Scientist: What is the target, and where on it does the binder sit?

Colleague: It is a bacterial HEPN domain-containing protein; HEPN domains are helical, and many are linked to RNA cleavage. The site combines helix residues, among them K6, D9, V10, F13, W14, K17, R40, Y43, F46 and Y47, with a loop running from G57 to K62. So it offers greasy and aromatic surface edged with charge, mostly positive. Nothing here comes from the bench: the structures are computed models, and the binding outcomes are estimates drawn from predicted interfaces.

Scientist: Here are the two starting sequences, the second being a 92-residue minibinder.
Target: MTPGEKQIDVIRFWWSKAQDSLNSAKREFEAGAFSFAINRLYYAVFYGVSAALLERGLVFKKHSGVRATFQREFIKSQLLDVKWGKLYDQLFEDRQEGDYIALIEFEKEYNEKQIQNCNQFLENLLPLIKSLQKEQN
Starting binder: DDDDEFEALYERLLDGAEEIQALAERGGSSDDDEAAFYRFRVAFLEAIAEAMEDDDDEKFDRAVAVGDEAFEEYSSNSDLRSFVEEYFGEIQ

Predicted starting complex, target first:
Amino acid sequence: MTPGEKQIDVIRFWWSKAQDSLNSAKREFEAGAFSFAINRLYYAVFYGVSAALLERGLVFKKHSGVRATFQREFIKSQLLDVKWGKLYDQLFEDRQEGDYIALIEFEKEYNEKQIQNCNQFLENLLPLIKSLQKEQN
Amino acid sequence: DDDDEFEALYERLLDGAEEIQALAERGGSSDDDEAAFYRFRVAFLEAIAEAMEDDDDEKFDRAVAVGDEAFEEYSSNSDLRSFVEEYFGEIQ
Repeated sequence: MTPGEKQIDVIRFWWSKAQDSLNSAKREFEAGAFSFAINRLYYAVFYGVSAALLERGLVFKKHSGVRATFQREFIKSQLLDVKWGKLYDQLFEDRQEGDYIALIEFEKEYNEKQIQNCNQFLENLLPLIKSLQKEQN
Repeated sequence: DDDDEFEALYERLLDGAEEIQALAERGGSSDDDEAAFYRFRVAFLEAIAEAMEDDDDEKFDRAVAVGDEAFEEYSSNSDLRSFVEEYFGEIQ
């Protein structure tokens, strides 16, 4: 199924939110707000995956629906390396812990690693979102 | 804060639904229809994104309800299925 021009604009909207979330995570990290930075990293991958799923006409109410479908459609299918499924699951779990406990602290070194991983996650996901490639053809 | 941001997005969503309703009642040009539906879709996705960041099922359901109602009203003009497929893709 190929998205129409108007759907492509919406896919770009979701992707822009992924980039904004990643940039926010970097700013929170630089400010020493490590728990907030991890939260923003989750939303970077969440919005990125949401753009990829919208390319396929899929919208979900629950975060677990996005997660399960990402794992099935991209990881089990071997379109993406299994390590990106593990990254998504780790950030998914970190978000749930951070949402309920303001006292949970994430280490600076963990943040640095996950920022790099989320950069690479989005770099590996981007080629799989055909609507985001048309401007370069 | 979070509640204020969602409510502002929700108000824009309601404005978009009202615009679609007005088009359904009087008939607009295809360009007016496309612009209104684009604005509505953007407002919808912004509201959904904020509801999901707030992890708030009620906010999500409120936004979906506005979208459902707007499409219901427009569909009475016989264009719903082609509009829905064009702007939102296949419903899963």

Colleague: In the starting model, binder helix 2 lies along the target's helices, with L45 on V10 and F13 and E53 paired with R40. Binder helix 3 faces the loop lysines K61 and K62, and helix 4 reaches K6.

Scientist: The first trial is S82E. S82 is on binder helix 4 and has no steady contact with the target. What does a negative charge do there?

Colleague: S82E ranks worse, so the starting design remains the best design so far. The model no longer places the binder reliably, so there are no new contacts to read. Since S82 touched nothing on the target, the contacts don't explain the drop.

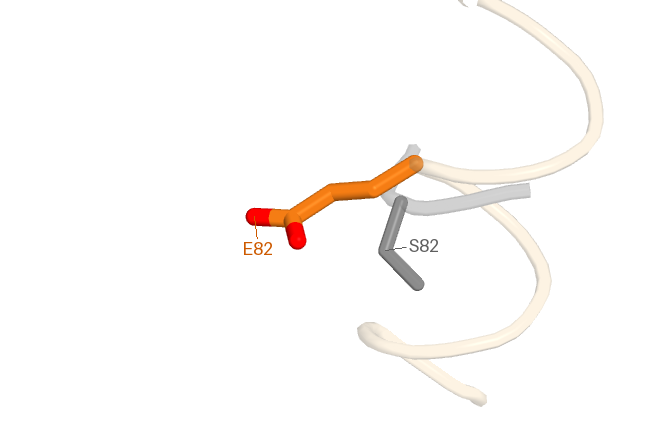
Close-up of S82E, with the old side chain in gray and the new one in orange; no target residue (these are drawn in blue) is close enough to appear. Each close-up shows one of several predicted models, with close polar atoms joined by dashes; the description keeps to bonds found in a majority of the models.

Scientist: Next is A49L, in the middle of binder helix 2. A49 is a small residue resting against the target's Y47. Does a larger greasy side chain help?

Colleague: It is strongly disfavored by the calculation, and A49 stays. The predicted placement becomes unreliable, so L49 has no dependable contacts. The likely reason is size: leucine may be too bulky for a spot where alanine already sits close to the target.

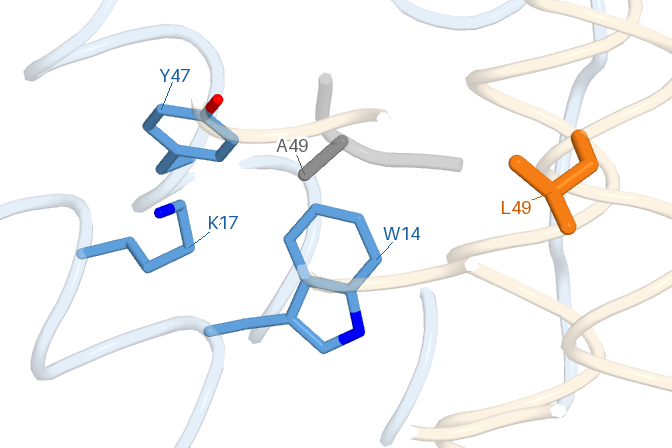
Close-up of A49L, the variant laid onto the earlier design's pose, with target residues W14, K17 and Y47.

Scientist: Now E53Q, further along helix 2. E53 forms a salt bridge with target R40, hydrogen-bonds to Y47, and lies against Y43 and Y47. Glutamine has nearly the same shape but no charge.

Colleague: E53Q is predicted to bind far worse, so E53 is kept. Again the model gives no trustworthy placement. The lost charge is the likely culprit, because glutamine can still hydrogen-bond but cannot form a salt bridge with R40.

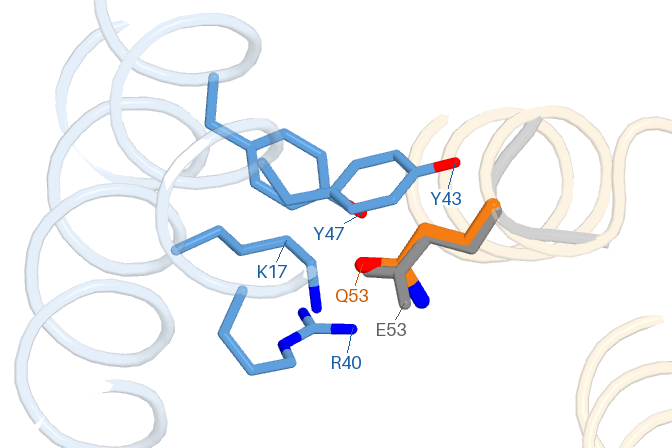
Close-up of E53Q, the variant laid onto the earlier design's pose, with target residues K17, R40, Y43 and Y47.

Scientist: What about E34V, near the start of helix 2? E34 has no steady target contact.

Colleague: The calculation sees essentially no change, so the swap is not carried forward. V34 touches nothing either, but the whole binder shifts. D2 and D3 at its front end now reach target K61 and F60, while E86 and Y87 let go of K6. Those gains and losses may roughly cancel.

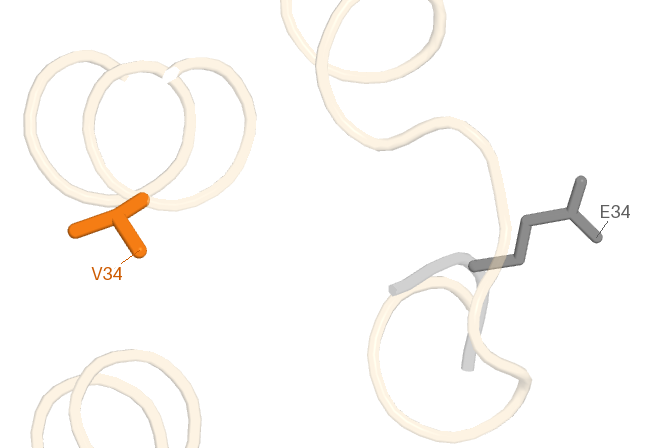
Close-up of E34V, the old binder laid onto the new pose; no target residue is close enough to be drawn.

Scientist: Then F60M, on binder helix 3. The binder's F60 lies against target K61. Can a flexible, greasy methionine replace the ring?

Colleague: F60M ranks worse, and F60 stays. The binder is no longer placed with confidence, so M60 shows no contact to rely on. An aromatic ring can sit well against a lysine's positive charge, and methionine lacks one, which may be the reason.

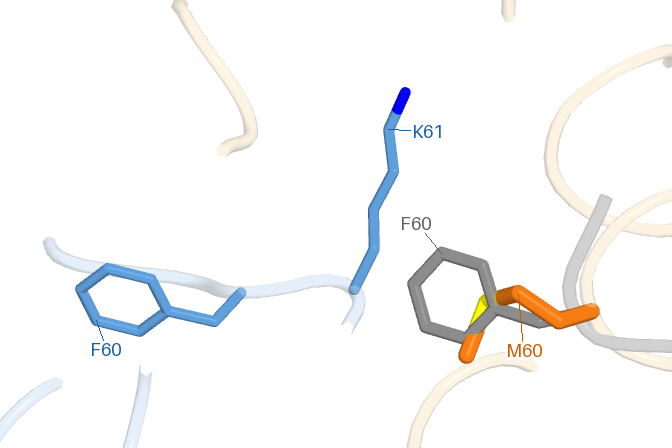
Close-up of F60M, with target residues F60 and K61.

Scientist: The next trial joins two swaps, V42Y + E90Y. V42, on helix 2, has no steady target contact, and E90, near the end of helix 4, only grazes G57. Both become tyrosine.

Colleague: The pair is predicted to boost binding by a large margin and becomes the best design so far. Y42 now lies against target F13, and Y90 against V59. The salt bridge from E86 to K6 is lost along the way. Two aromatic side chains meeting greasy target residues would fit the gain, but the swaps were made together, so neither can claim it alone.

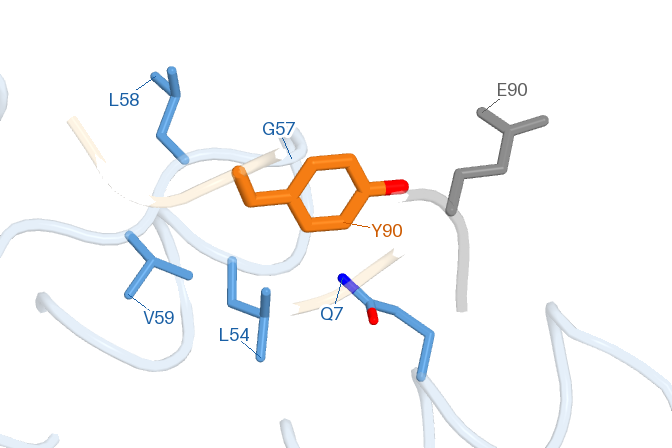
Close-up of E90Y from the V42Y + E90Y trial, the old binder laid onto the new pose, with target residues Q7, L54, G57, L58 and V59.

Scientist: On that new design, M52Q. M52 is on helix 2, touching target F46 and K61, and its backbone hydrogen-bonds to H63. Is it risky to put a polar residue there?

Colleague: M52Q is favored by the calculation, and Q52 is carried forward. It keeps the contact with F46 and the backbone bond to H63, and its side chain adds a hydrogen bond to the backbone of target F60. That extra bond, which methionine is poorly suited to make, is the likely benefit. Elsewhere, L45 gains W14 and Y87 gains L54.

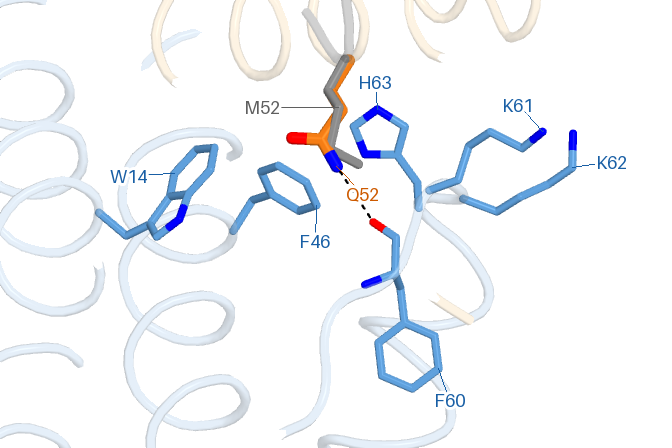
Close-up of M52Q, with target residues W14, F46, F60, K61, K62 and H63.

Scientist: Y87F next, on helix 4. Y87 now lies against target V10, L54 and V59, all greasy. The swap removes only a hydroxyl.

Colleague: Even so, it is predicted to diminish binding sharply, and Y87 stays. F87 keeps V59 but loses V10 and L54, and on helix 2 L45, I48 and A49 all come away from W14. New contacts with K6, M1 and D9 don't make up for that. The model shows no target hydrogen bond from the old hydroxyl, so why its loss matters so much remains unclear.

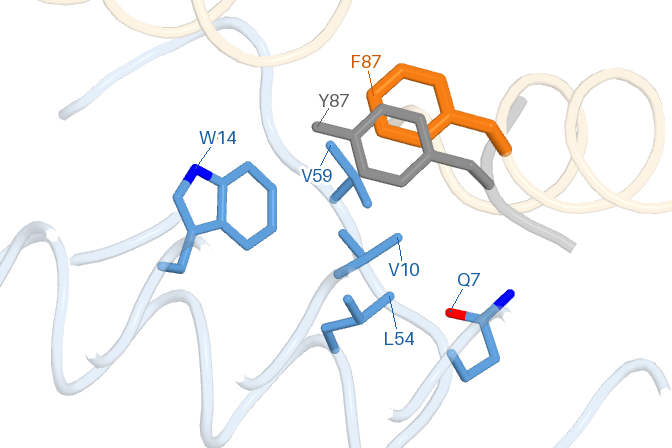
Close-up of Y87F, with target residues Q7, V10, W14, L54 and V59.

Scientist: Now L45Y, at the middle of helix 2. L45 touches V10, F13 and W14. Tyrosine did appear in the pair that was kept, so might it work here?

Colleague: L45Y ranks far worse, so leucine remains. Y45 holds V10 and W14 and reaches V59, but drops F13. Around it, E46 loses its salt bridge with K17, A49 leaves Y47 and F83 leaves V10. The larger ring probably crowds a spot that leucine fills neatly.

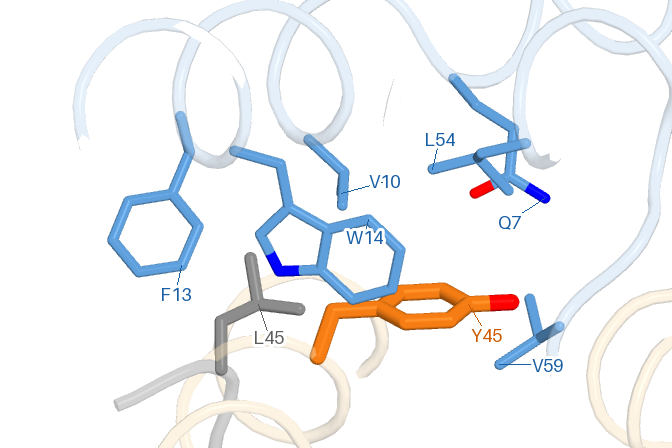
Close-up of L45Y, with target residues Q7, V10, F13, W14, L54 and V59.

Scientist: Next door is E46F. E46 touches target F13 and forms a salt bridge with K17. Phenylalanine could favor the first and would give up the second.

Colleague: The calculation disfavors it heavily, and E46 is kept. The predicted placement falls apart, so any contact between F46 and the target's F13 can't be confirmed. Losing the negative charge opposite K17 is the plainest explanation.

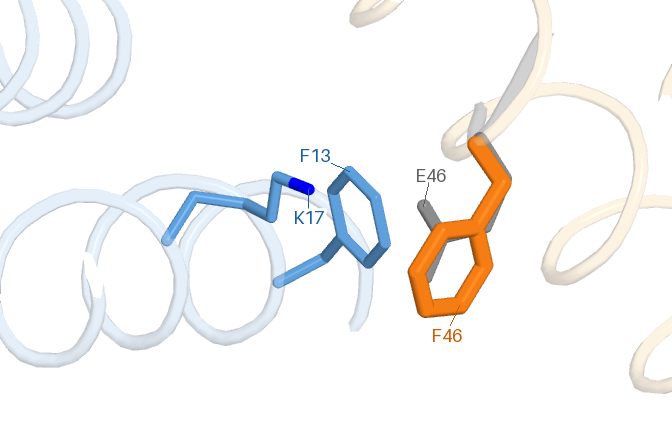
Close-up of E46F, the variant laid onto the earlier design's pose, with target residues F13 and K17.

Scientist: Back to the binder's F60, still against target K61. This time it is F60R.

Colleague: F60R is predicted to bind much worse, and F60 stays again. No reliable placement comes out of the model. Arginine brings a positive charge towards a lysine, so repulsion is a likely cause, together with the loss of the ring.

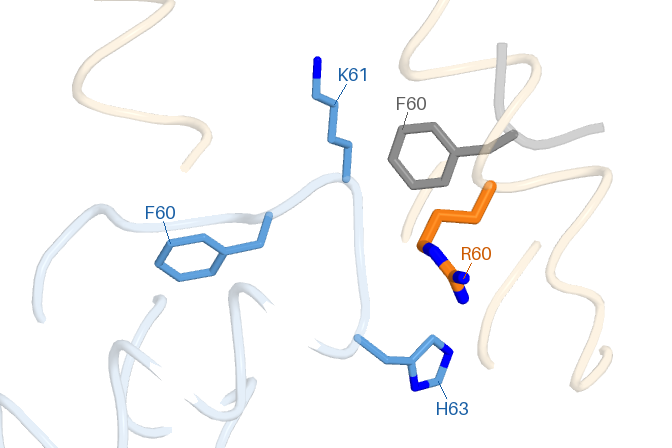
Close-up of F60R, with target residues F60, K61 and H63.

Scientist: Another pair, Q52L + F60W. Q52 touches F46 and hydrogen-bonds to the backbone of target F60, while its own backbone bonds to H63. The binder's F60 still lies on K61, and tryptophan would keep an aromatic ring there.

Colleague: Together they rank far worse, so both are dropped. L52 touches W14, F46 and K61 and keeps the backbone bond to H63, but the side-chain hydrogen bond is gone. W60 stays on K61. The binder also shifts, and D55 loses R95 while D57 loses K61 and K62. Lost polar and charged contacts probably contribute, though the trial can't say which swap does the harm.

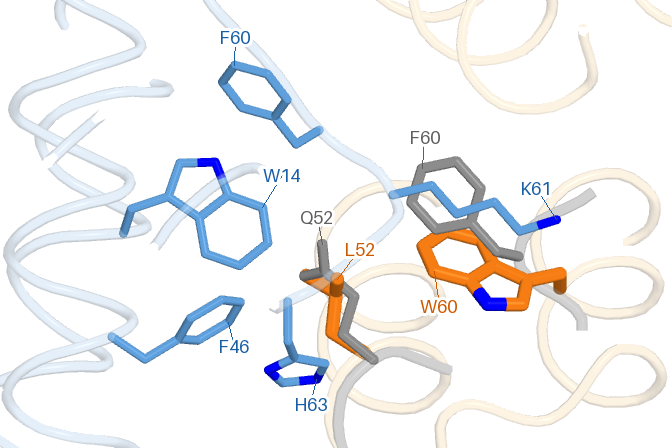
Close-up of Q52L + F60W, with target residues W14, F46, F60, K61 and H63.

Scientist: R41L, on helix 2. R41 has a salt bridge with target D9, and leucine would give that up.

Colleague: It ranks better, and L41 joins the best design so far. The new side chain lies against V10, a greasy partner for a greasy residue, which probably helps. D9 isn't abandoned, since the binder's Y38 now hydrogen-bonds to it. F37 also reaches K6, while Y87 loses V10.

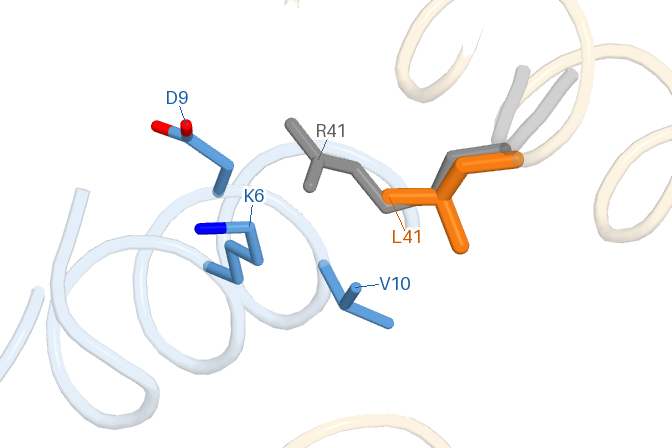
Close-up of R41L, with target residues K6, D9 and V10.

Scientist: The following trial works on the same stretch: F37M + L41F. F37 touches K6, and L41 touches V10.

Colleague: The outcome is practically level, so the pair is not kept. F41 still covers V10, but M37 loses steady contact with the target, and Y38 no longer lies against D9, though that was a modest part of the interface. Leucine and phenylalanine are both greasy, which may be why V10 accepts either.

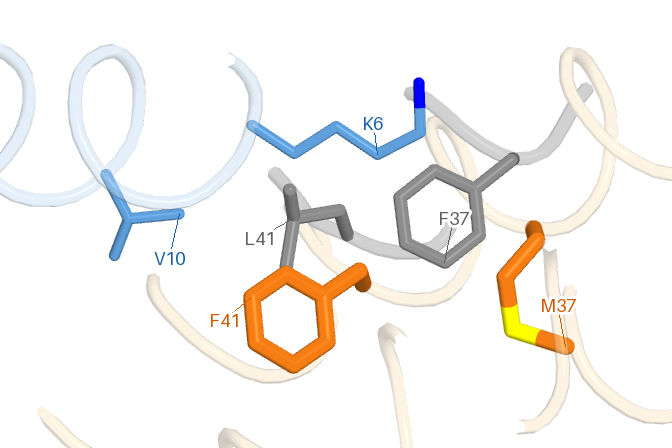
Close-up of F37M + L41F, with target residues K6 and V10.

Scientist: Position 34 again, now E34D. E34 still has no steady target contact, and the charge is preserved.

Colleague: E34D is predicted to bind worse, so E34 remains. D34 just grazes K6. At the far end of the binder, Y90 loses L54 and its backbone bond to V59, and Q92 loses its backbone bond to V59 too. Those losses fit the lower rank, but the contacts don't show how a swap at 34 causes them.

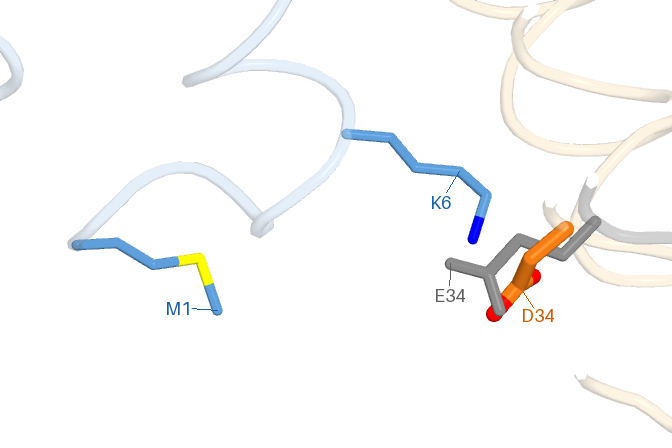
Close-up of E34D, with target residues M1 and K6.

Scientist: Then L45K + L80Q. L45 touches V10, F13 and W14, while L80, on helix 4, has no steady target contact. Both turn polar.

Colleague: The pair is predicted to weaken binding greatly, and both leucines stay. Neither new residue is placed dependably. A charged lysine among V10, F13 and W14 is a poor match and a likely cause, but L80Q may share the blame.

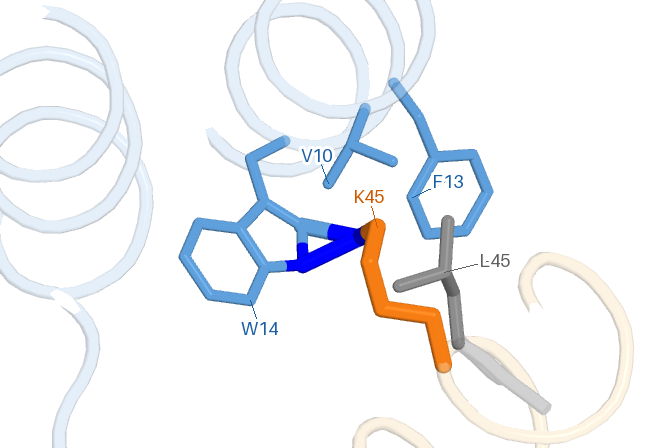
Close-up of L45K from the L45K + L80Q trial, with target residues V10, F13 and W14.

Scientist: One more pair, E53L + F60V. E53 has its salt bridge with R40, bonds to Y43 and Y47, and lies against both tyrosines. The binder's F60 is on K61.

Colleague: It ranks far worse, and neither swap is kept. L53 touches Y42, Y43, F46 and Y47, and V60 still meets K61, so greasy contact isn't lacking. But the salt bridge with R40 is gone, the binder shifts, and F37 and L41 lose K6 and V10. The missing charge at 53 is a likely factor, though the two swaps aren't separated.

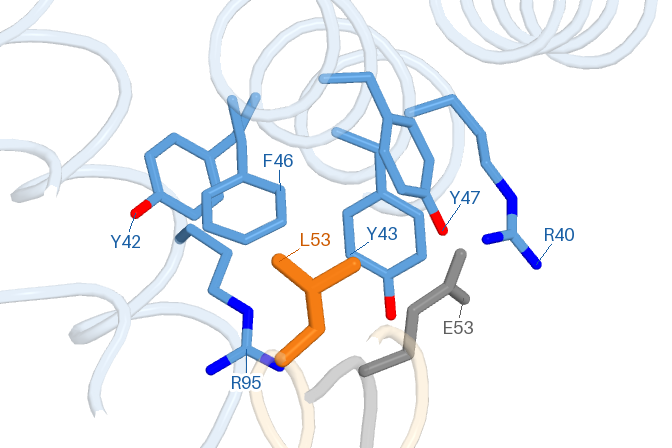
Close-up of E53L from the E53L + F60V trial, with target residues R40, Y42, Y43, F46, Y47 and R95.

Scientist: And V84S, on helix 4, where V84 has no steady target contact?

Colleague: V84S is disfavored by the calculation, so V84 stays. S84 doesn't touch the target either, and the contacts offer no explanation.

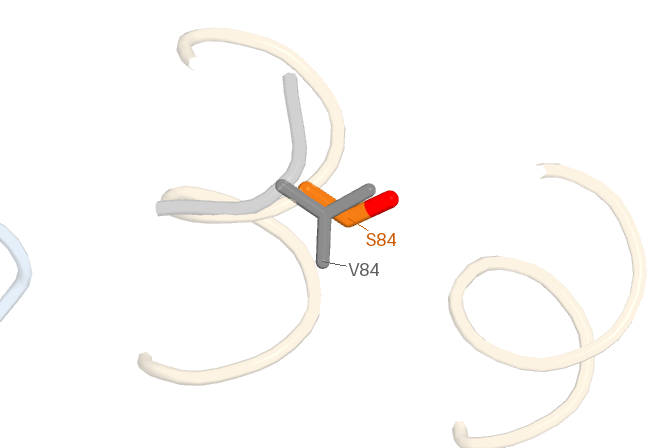
Close-up of V84S; no target residue is close enough to be drawn.

Scientist: So which design comes out on top?

Colleague: The one carrying V42Y, E90Y, M52Q and R41L, which is predicted to bind far better than the start.
Final binder: DDDDEFEALYERLLDGAEEIQALAERGGSSDDDEAAFYRFLYAFLEAIAEAQEDDDDEKFDRAVAVGDEAFEEYSSNSDLRSFVEEYFGYIQ

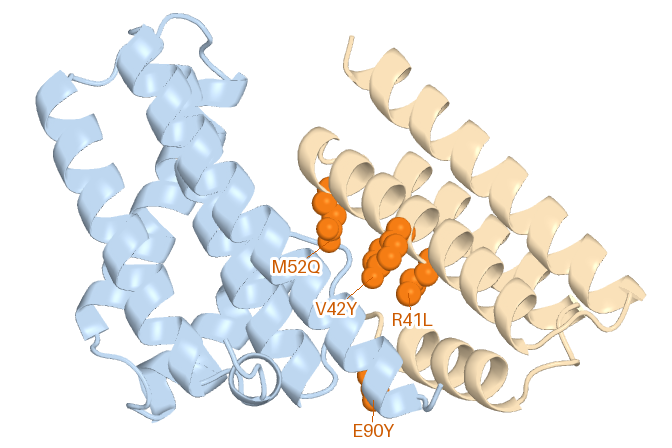
The whole final complex, with the target in pale blue, the binder in pale orange, and the side chains that differ from the start as orange spheres.

Scientist: What does this target want from a binder, then?

Colleague: The predictions favor a greasy strip on helix 2 facing V10, F13 and W14. Leucine suits position 45, where tyrosine fails and lysine fails in a pair. Position 41 favors a greasy side chain over arginine, and Y42 adds an aromatic against F13. A49 should stay small beside Y47.

Scientist: And the charged and polar positions?

Colleague: Keep glutamate at 53 for R40 and at 46 for K17; every replacement tried at either ranks far worse, though one at 53 came with a second swap. Q52 suits the spot by F46 and the backbone of target F60. On helix 3, D57 and D61 pair with K62 and K61 in the final model, but neither was tested. Phenylalanine at 60 is the safest choice against K61: methionine and arginine both lose, while tryptophan and valine were tried only in losing pairs.

Scientist: That leaves helix 4.

Colleague: Y87 and Y90 cover L54 and V59. Y87 should keep its hydroxyl, even though the reason is unclear, and the support for Y90 comes from a pair. What to avoid is extra bulk at 49, positive charge facing K61, and trading the glutamates for neutral residues. Positions off the interface need care too, since S82E, E34D and V84S all rank worse without a clear cause in the contacts.